Researcher: The target is an MmcB family DNA repair protein from Alphaproteobacteria.

Target sequence: MESGDVRRGVFRWLVRAGVMPLAEVSLGCGRRADVLGADTAGRLTLVEIKVSLADLRGDRKWPDYLDWCDRFFWAVPEPLAAAVVGEAFAPERTGVLVADRYDAALIRDAPWLPLSAARRKAETLRFARAAACRLAVASDPEMMAFADA

Starting binder sequence: MERRLTLRELLRKMREMERLVREALEGGPAEEEAAMERAARIAEEIVARLPGYKEVMRRFSERLERKYGNQASLILRAAVLVGEGLDEERRRQ

A model of the two together, with the target as the first chain:
């Protein structure tokens, strides 16, 4: 199962929960989230997708994300779900979704660990500017020449 | 070690799991989490007390998929996976 399949199910789950998602979102720390979503209160949900054990076990920098979202989920295809739960990856801080290209199911909820007001404001604005840029480029691809990298 | 489930007990547990899957489908995230937690505890009992539970649960998930769609089947399969983990953890203690 490819990461795009998992992402499709994650997007659907998030949208049903009132969280509007973008893929591949740059954060203030310089890292790029697989999925970042915002709800009506501006709270940020970050989802990292893992589709292999090597990918899962090789990620030693995932704790860096915890200061850049209000809650964090792992999203995995069904074969990996037991490994993510059993290897624990801070189960008091992270949630787990199992997903396929049609849907996702919540295995473990993530606690809400609020960002500071200043950081939430900055990262929400970054999210909004990213969304606006993508929409503008989708409407006029020549606009890519003007956009920041 | 644990007493095997009777057919009556199994059917009652499966009916409760189906009800919980419906609650998860119809509710928001809080309802989904609560339903999953309860469904996983029922699954733990089935895993511990029903030899051959995998085939029974596979057929059950296929029935729920036909009845309610892919998400229902995914929720049930997820509950069984969590229940297996709970059973394994309990046996270690």
């Amino acid at each position: 199962m490819e990461s795009g399949d998992v992402r499709r199910g994650v997007f659907r789950w998030l949208v049903r929960a009132g969280v509007m998602p973008l893929a591949e979102v740059s954060l203030g720390c310089g890292r790029r989230a697989d999925v970042l979503g915002a709800d009506t209160a501006g709270r940020l949900t970050l989802v990292e997708i893992k589709v292999s054990l090597a990918d899962l076990r090789g990620d030693r920098k995932w704790p860096d994300y915890l200061d850049w979202c209000d809650r964090f989920f792992w999203a995995v295809p069904e074969p990996l779900a037991a490994a993510v739960v059993g290897e624990a990856f801070a189960p008091e801080r992270t949630g787990v979704l199992v997903a396929d290209r049609y849907d996702a199911a919540l295995i473990r909820d993530a606690p809400w660990l609020p960002l500071s007001a200043a950081r939430r404001k900055a990262e929400t604005l970054r999210f909004a500017r990213a969304a606006a840029c993508r929409l503008a480029v989708a409407s006029d691809p020549e606009m890519m020449a003007f956009a920041d990298a | 070690m644990e007493r095997r489930l009777t057919l009556r007990e199994l059917l009652r547990k499966m009916r409760e799991m189906e009800r919980l899957v419906r609650e998860a489908l119809e509710g928001g995230p809080a309802e989904e989490e609560a339903a999953m937690e309860r469904a996983a505890r029922i699954a733990e009992e089935i895993v511990a007390r029903l030899p051959g539970y995998k085939e029974v649960m596979r057929r059950f998930s296929e029935r729920l998929e036909r009845k309610y769609g892919n998400q229902a089947s995914l929720i049930l399969r997820a509950a069984v996976l969590v229940g297996e983990g709970l059973d394994e953890e309990r046996r270690r203690q």

Modeller: Every structure and binding outcome discussed here is a computational prediction, not a measurement.

Researcher: Take the starting binder as the template. Does p.Ala78Phe make it stronger, weaker or no different?

Modeller: Far weaker, by prediction. Binder Ala78, on helix 4, rests against target Ile107. With phenylalanine there, no reliable binding arrangement emerges. The ring is probably too bulky for the space between the helix and the target's strands.

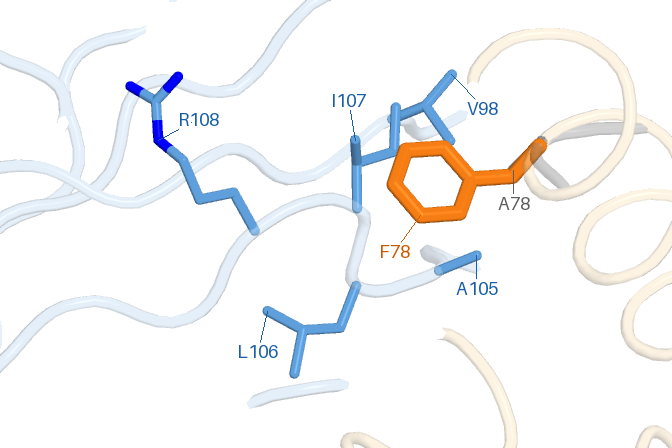
Binder p.Ala78Phe overlaid on the template's pose, with the old side chain gray, the new one orange, and target Val98, Ala105 and Ile107 among the residues in blue. Here and below, any dashes link polar atoms that lie close in one sampled model; the discussion ignores those that don't recur across predictions.

Researcher: Could p.Leu74Arg give the binder a tighter hold?

Modeller: No, the predicted hold is much looser. Binder Leu74, also on helix 4, lies against target Val98, Asp103, Ala104 and Ala105, whereas the mutant cannot be placed with confidence. This largely nonpolar patch seems a poor home for a long, charged side chain, even with an aspartate nearby.

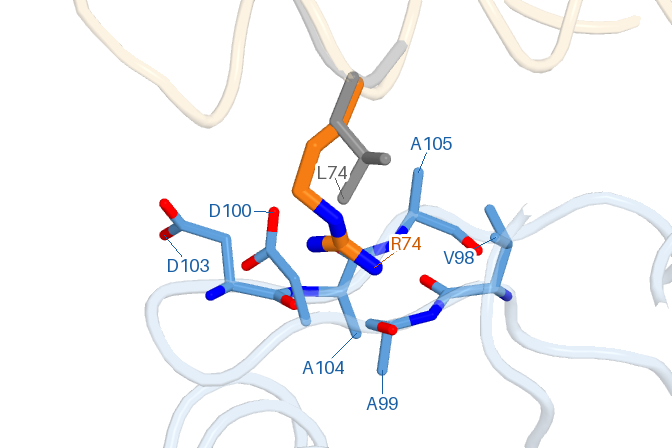
Binder p.Leu74Arg overlaid on the template's pose, beside target Val98, Asp103, Ala104 and Ala105.

Researcher: Is p.Gln71Asn bad news for binding?

Modeller: Yes, the prediction is worse. From helix 4, binder Gln71 hydrogen-bonds to target Arg16 and the backbone of Ala104. It also leans on target Asp103 and bonds to it through its own backbone. The mutant's placement is uncertain. Asparagine has the same amide but is one carbon shorter, so it may lack the necessary reach.

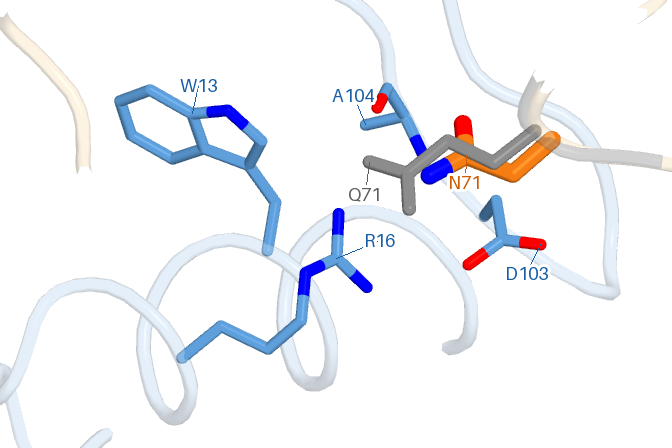
Binder p.Gln71Asn with target Trp13, Arg16, Asp103 and Ala104.

Researcher: Is binding impaired by p.Gln71Arg?

Modeller: Not at all; it is predicted to improve, and this mutant becomes the template. Binder Arg71 keeps the hydrogen bonds with target Asp103 and Ala104. It now lies against target Arg16 instead of hydrogen-bonding to it. That brings like charges together, but the added packing and the neighbouring acidic Asp103 may compensate.

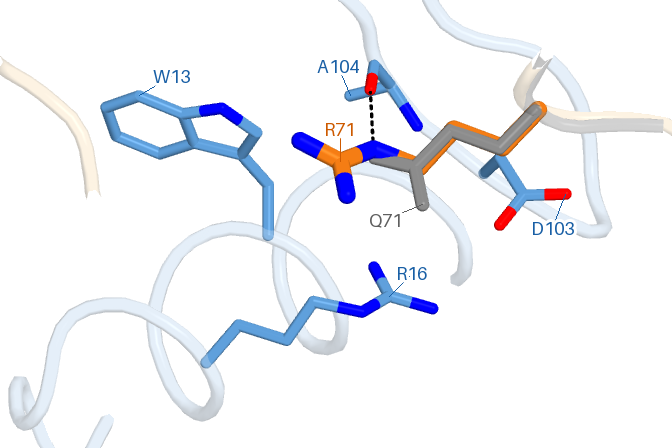
Binder p.Gln71Arg with target Trp13, Arg16, Asp103 and Ala104.

Researcher: Where does p.Arg71Met belong: stronger, weaker or unchanged?

Modeller: Much weaker in the prediction. Binder Arg71 touches target Arg16 and Asp103 and bonds to the Ala104 backbone, while methionine yields no dependable complex. Methionine is long and flexible, but its side chain cannot donate a hydrogen bond, which suggests that length alone is insufficient.

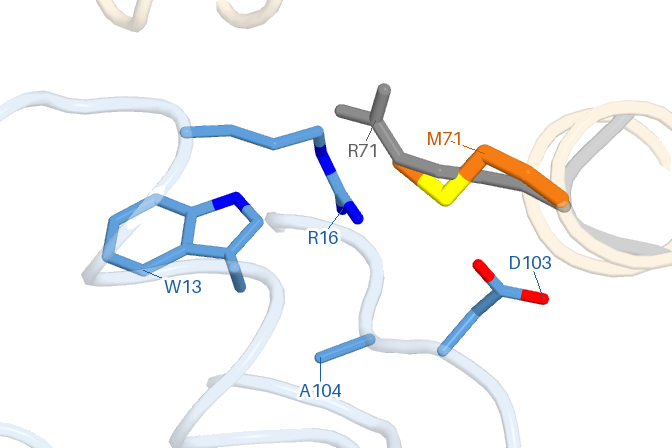
Binder p.Arg71Met with target Trp13, Arg16, Asp103 and Ala104.

Researcher: Might p.Asn70Tyr tighten the hold on the target?

Modeller: Yes, the modelled hold is tighter, and the change joins the template. Binder Asn70, on helix 4, hydrogen-bonds to target Asp100 and Asp103. Tyrosine keeps the Asp100 bond and settles against Asp100 and Tyr102.

Elsewhere, binder Arg71 trades its backbone bond to target Asp103 for a salt bridge, and binder Leu81 meets target Glu78. Binder Pro29 and Leu74 lose touch with target Ala17 and Val98, respectively. The benefit may therefore involve more than the ring's own contacts.

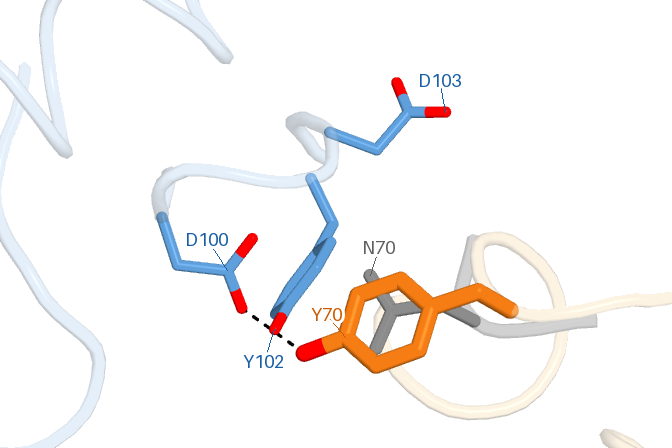
Binder p.Asn70Tyr with target Asp100, Tyr102 and Asp103.

Researcher: Does p.Leu74His spell trouble for binding?

Modeller: Yes, predicted binding falls sharply. Binder Leu74 covers target Asp103, Ala104 and Ala105, but the histidine mutant finds no convincing position on the target. A flat, polar ring is probably a poor substitute for leucine's branched hydrocarbon against these alanines.

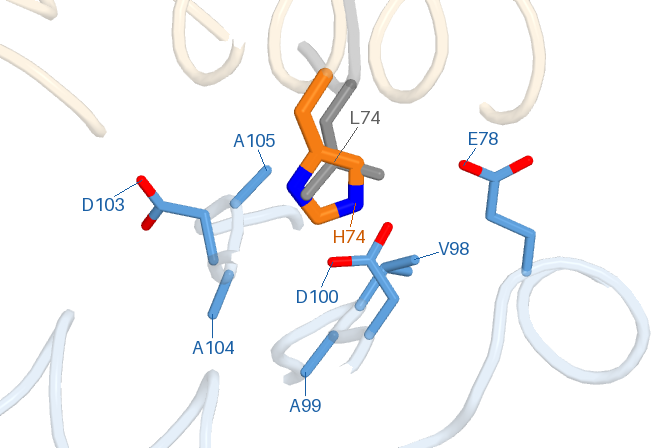
Binder p.Leu74His with target Val98, Asp103, Ala104 and Ala105.

Researcher: Does binding suffer with p.Glu33Ala?

Modeller: No, it is computed to improve, so this is the new template. Binder Glu33, on helix 2, touches target Asp109 and hydrogen-bonds to its backbone, at the cost of putting negative charges close together. Alanine gives up the bond and nestles against target Leu106 and Asp109. Relief from repulsion plausibly outweighs the lost bond.

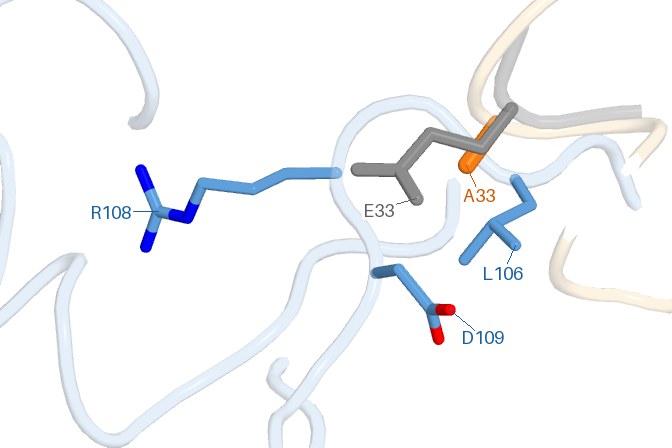
Binder p.Glu33Ala with target Leu106, Arg108 and Asp109.

Researcher: Sort the reversal p.Tyr70Asn: stronger, weaker or no different?

Modeller: About the same by prediction, and the template keeps Tyr70. Asparagine loses the ring's packing against target Asp100, Tyr102 and Asp103, but hydrogen-bonds to both aspartates. Binder Arg71 regains its backbone bond to Asp103, and binder Pro29 and Leu74 again reach target Ala17 and Val98. These exchanges may balance, though the contacts do not explain why tyrosine's earlier advantage disappears.

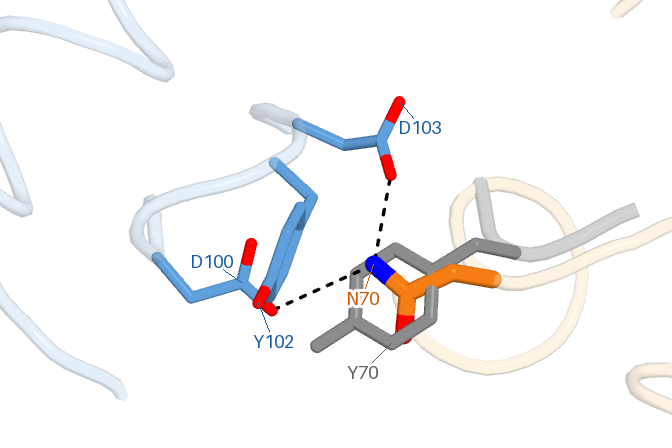
Binder p.Tyr70Asn with target Asp100, Tyr102 and Asp103.

Researcher: Could the binder grip more tightly with p.Leu74Asn?

Modeller: No, a far looser grip is predicted. Where binder Leu74 sits against target Asp103, Ala104 and Ala105, asparagine only grazes the surface. Binder Arg71 loses its bond to the target's Ala104 backbone, and binder Arg77 loses packing with target Glu78, although it gains a salt bridge to Asp100. Together with the arginine and histidine mutants, this points to a need for nonpolar packing at position 74.

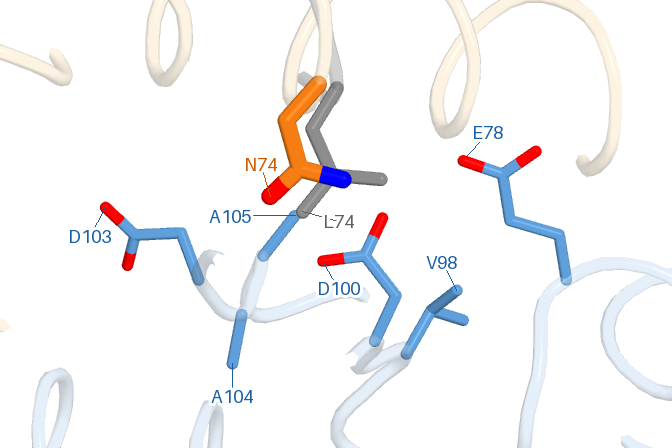
Binder p.Leu74Asn with target Glu78, Asp100, Asp103, Ala104 and Ala105.

Researcher: Would p.Glu32Pro be bad news for the binder?

Modeller: Yes, modelled binding is far worse. Binder Glu32, on helix 2, hydrogen-bonds to target Trp13 and the Leu106 backbone, and also rests on Leu106. Proline makes no lasting contact. Binder Tyr70 also slips off target Asp103, and binder Arg71 loses its bond to target Ala104. Losing the glutamate's bonds is a likely cause, and proline may also distort the helix.

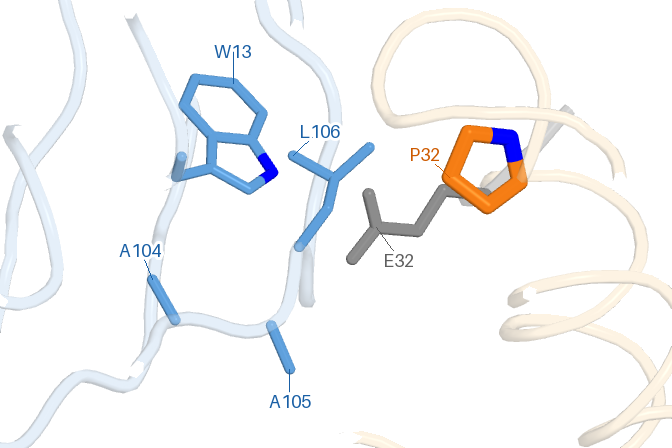
Binder p.Glu32Pro with target Trp13, Ala104, Ala105 and Leu106.

Researcher: Is binding impaired by p.Tyr70Phe?

Modeller: Yes, severely, according to the prediction. Like binder Tyr70, phenylalanine lies against target Asp100, Tyr102 and Asp103, but without the hydroxyl it cannot hydrogen-bond to Asp100. Tyrosine and asparagine both make that bond, so it appears to matter more than the ring.

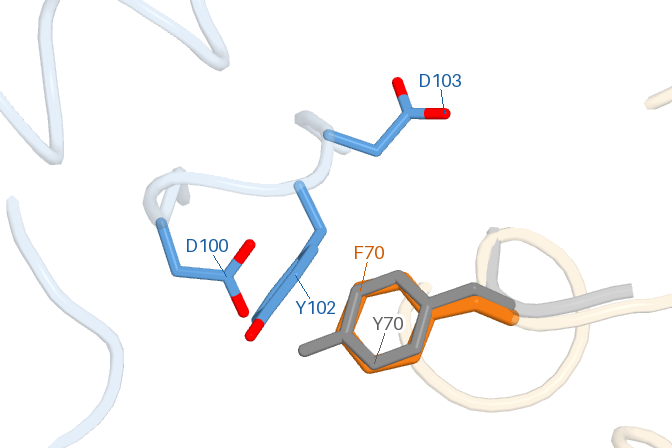
Binder p.Tyr70Phe with target Asp100, Tyr102 and Asp103.

Researcher: Which bin takes p.Ala78Val: stronger, weaker or unchanged?

Modeller: Stronger, as computed, and the template takes on the valine. Binder Ala78 reaches only target Ile107, while valine also meets Val98 and Ala105. Binder Leu81 gains contact with target Ala81, and binder Met36 loses contact with target Ile107. Valine seems to fill a hydrophobic space that alanine leaves partly empty and phenylalanine would overfill.

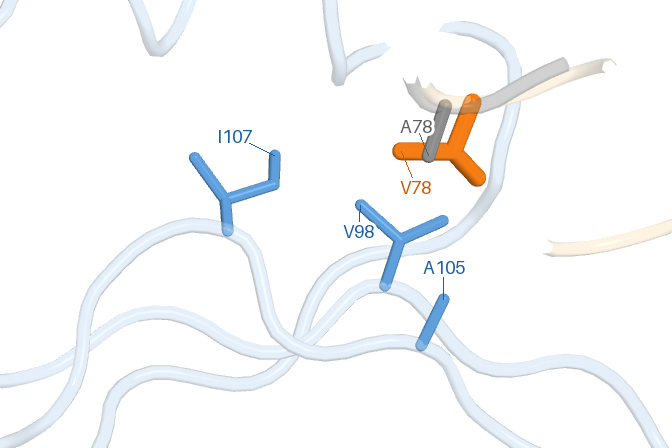
Binder p.Ala78Val with target Val98, Ala105 and Ile107.

Researcher: Could p.Leu81Lys give a tighter hold?

Modeller: No, the expected hold stays similar, and the template keeps leucine. At this helix 4 position, either side chain lies against target Glu78 and Ala81. Lysine's hydrocarbon stem can presumably stand in for leucine, and no salt bridge appears between its tip and the glutamate.

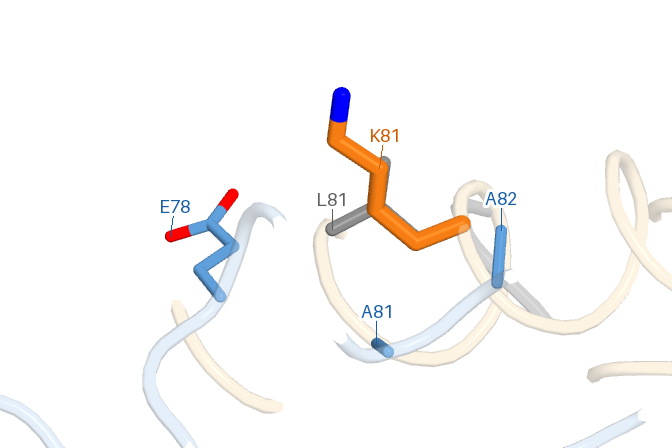
Binder p.Leu81Lys with target Glu78, Ala81 and Ala82.

Researcher: Is p.Pro29Gly bad news for binding?

Modeller: Neither good nor bad in the prediction, so proline stays. Binder Pro29, on helix 2, rests on target Trp13, whereas glycine merely brushes Leu106 and Asp109.

The backbone of binder Ala30 gains a hydrogen bond to target Asp109, and binder Ala33 and Leu74 pick up target Arg108 and Glu78, respectively. Binder Arg71 and Arg77 lose their packing with target Arg16 and Glu78. The gains and losses may cancel.

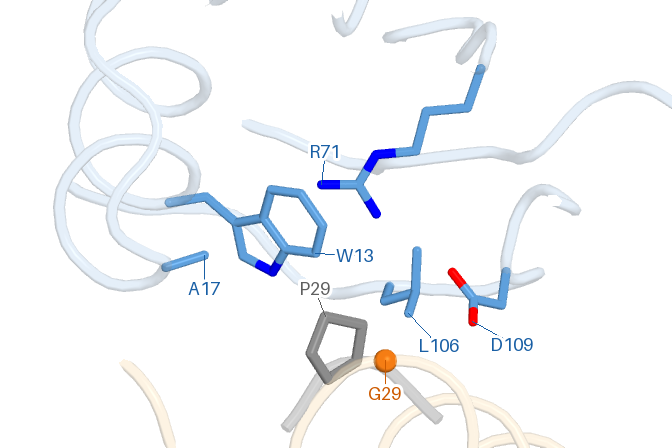
Binder p.Pro29Gly with target Trp13, Ala17, Leu106 and Asp109.

Researcher: On the present template, does p.Arg71Met impair binding?

Modeller: Yes, predicted binding again drops steeply, and the mutant has no trustworthy placement. Binder Arg71 now forms a salt bridge with target Asp103 as well as bonding to the Ala104 backbone. Methionine's side chain can supply neither, and the improvements elsewhere apparently cannot make up for that.

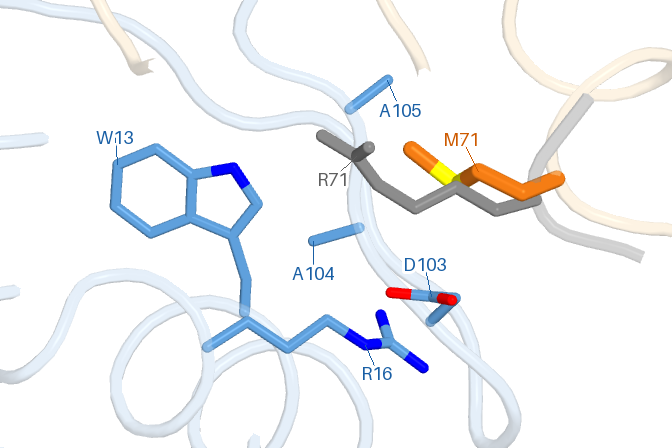
Binder p.Arg71Met with target Trp13, Arg16, Asp103, Ala104 and Ala105.

Researcher: How would you sort the binder's p.Glu16Arg: stronger, weaker or no different?

Modeller: No appreciable difference is predicted, and the template keeps glutamate. This position is on binder helix 1, where neither side chain makes sustained contact with the target. That probably explains why reversing the charge matters so little.

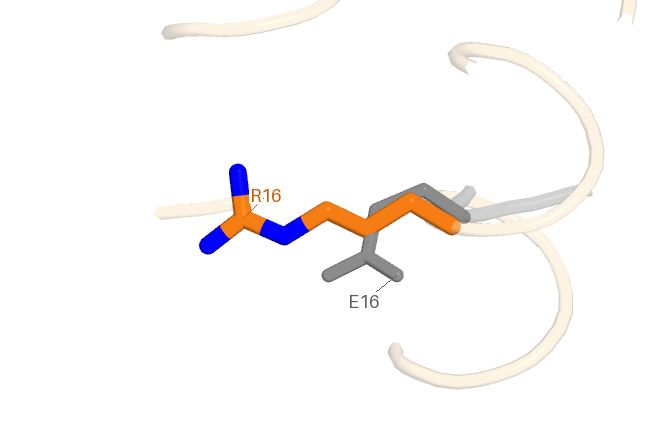
Binder p.Glu16Arg, with no target residue near enough to be drawn.

Researcher: Might p.Arg71Leu strengthen the binder's hold?

Modeller: No, the computed hold is far looser, so arginine stays. Binder Arg71 engages target Arg16, Asp103 and Ala104, while the leucine mutant cannot be reliably positioned. With methionine and asparagine also faring poorly, the site seems to need both reach and a polar tip.

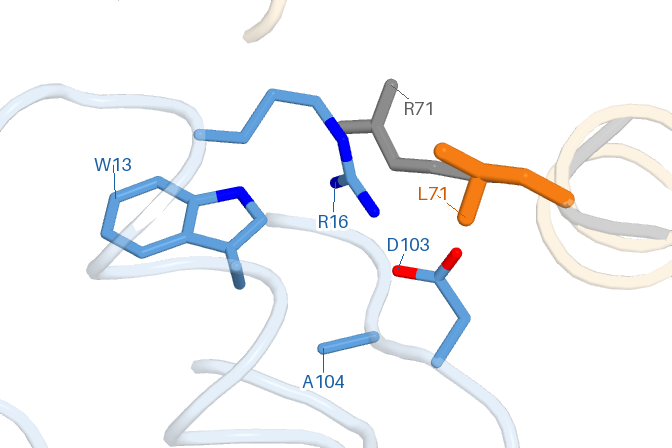
Binder p.Arg71Leu overlaid on the template's pose, beside target Trp13, Arg16, Asp103 and Ala104.

Researcher: Which design comes out best overall?

Modeller: The template carrying p.Glu33Ala/p.Asn70Tyr/p.Gln71Arg/p.Ala78Val. Its predicted binding is far better than the starting binder's, and its interface is modelled with confidence.

Its sequence is: MERRLTLRELLRKMREMERLVREALEGGPAEEAAAMERAARIAEEIVARLPGYKEVMRRFSERLERKYGYRASLILRVAVLVGEGLDEERRRQ

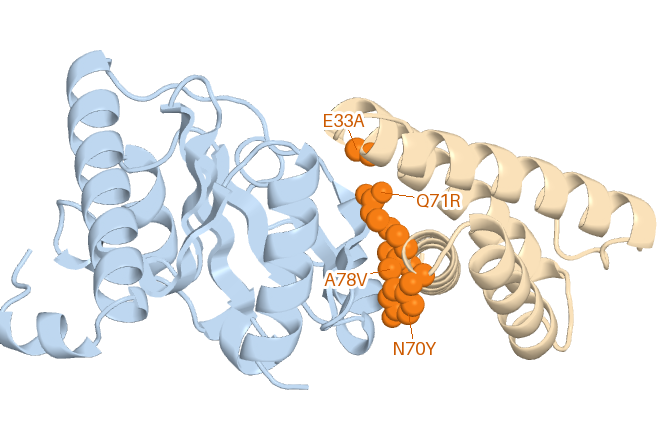
The whole final complex, with the target pale blue, the binder pale orange and the side chains that differ from the start as orange spheres.

Researcher: What does this target want from a binder?

Modeller: The predictions favor well-fitted nonpolar side chains on binder helix 4, facing the target's strands around Val98, Ala104, Ala105 and Ile107. That means leucine at binder position 74 and valine at 78. Binder Val82 and Leu86 extend the patch to target Val85, and binder Arg77 pairs with target Glu78, though no mutant probes those positions.

Around this patch, they favor specific polar partners. Binder position 71 does best with arginine, which reaches target Asp103 and the Ala104 backbone. Position 70 suits a hydrogen-bond donor for target Asp100, either tyrosine or asparagine. On helix 2, glutamate at 32 bonds to target Trp13 and the Leu106 backbone, while a small, neutral alanine at 33 suits the spot beside target Asp109. Binder positions 16, 29 and 81 tolerate the changes tried.

The predictions argue against polar or charged residues at 74, a bulky ring at 78, short or nonpolar side chains at 71, a ring without a hydrogen-bond donor at 70, proline at 32 and a negative charge at 33.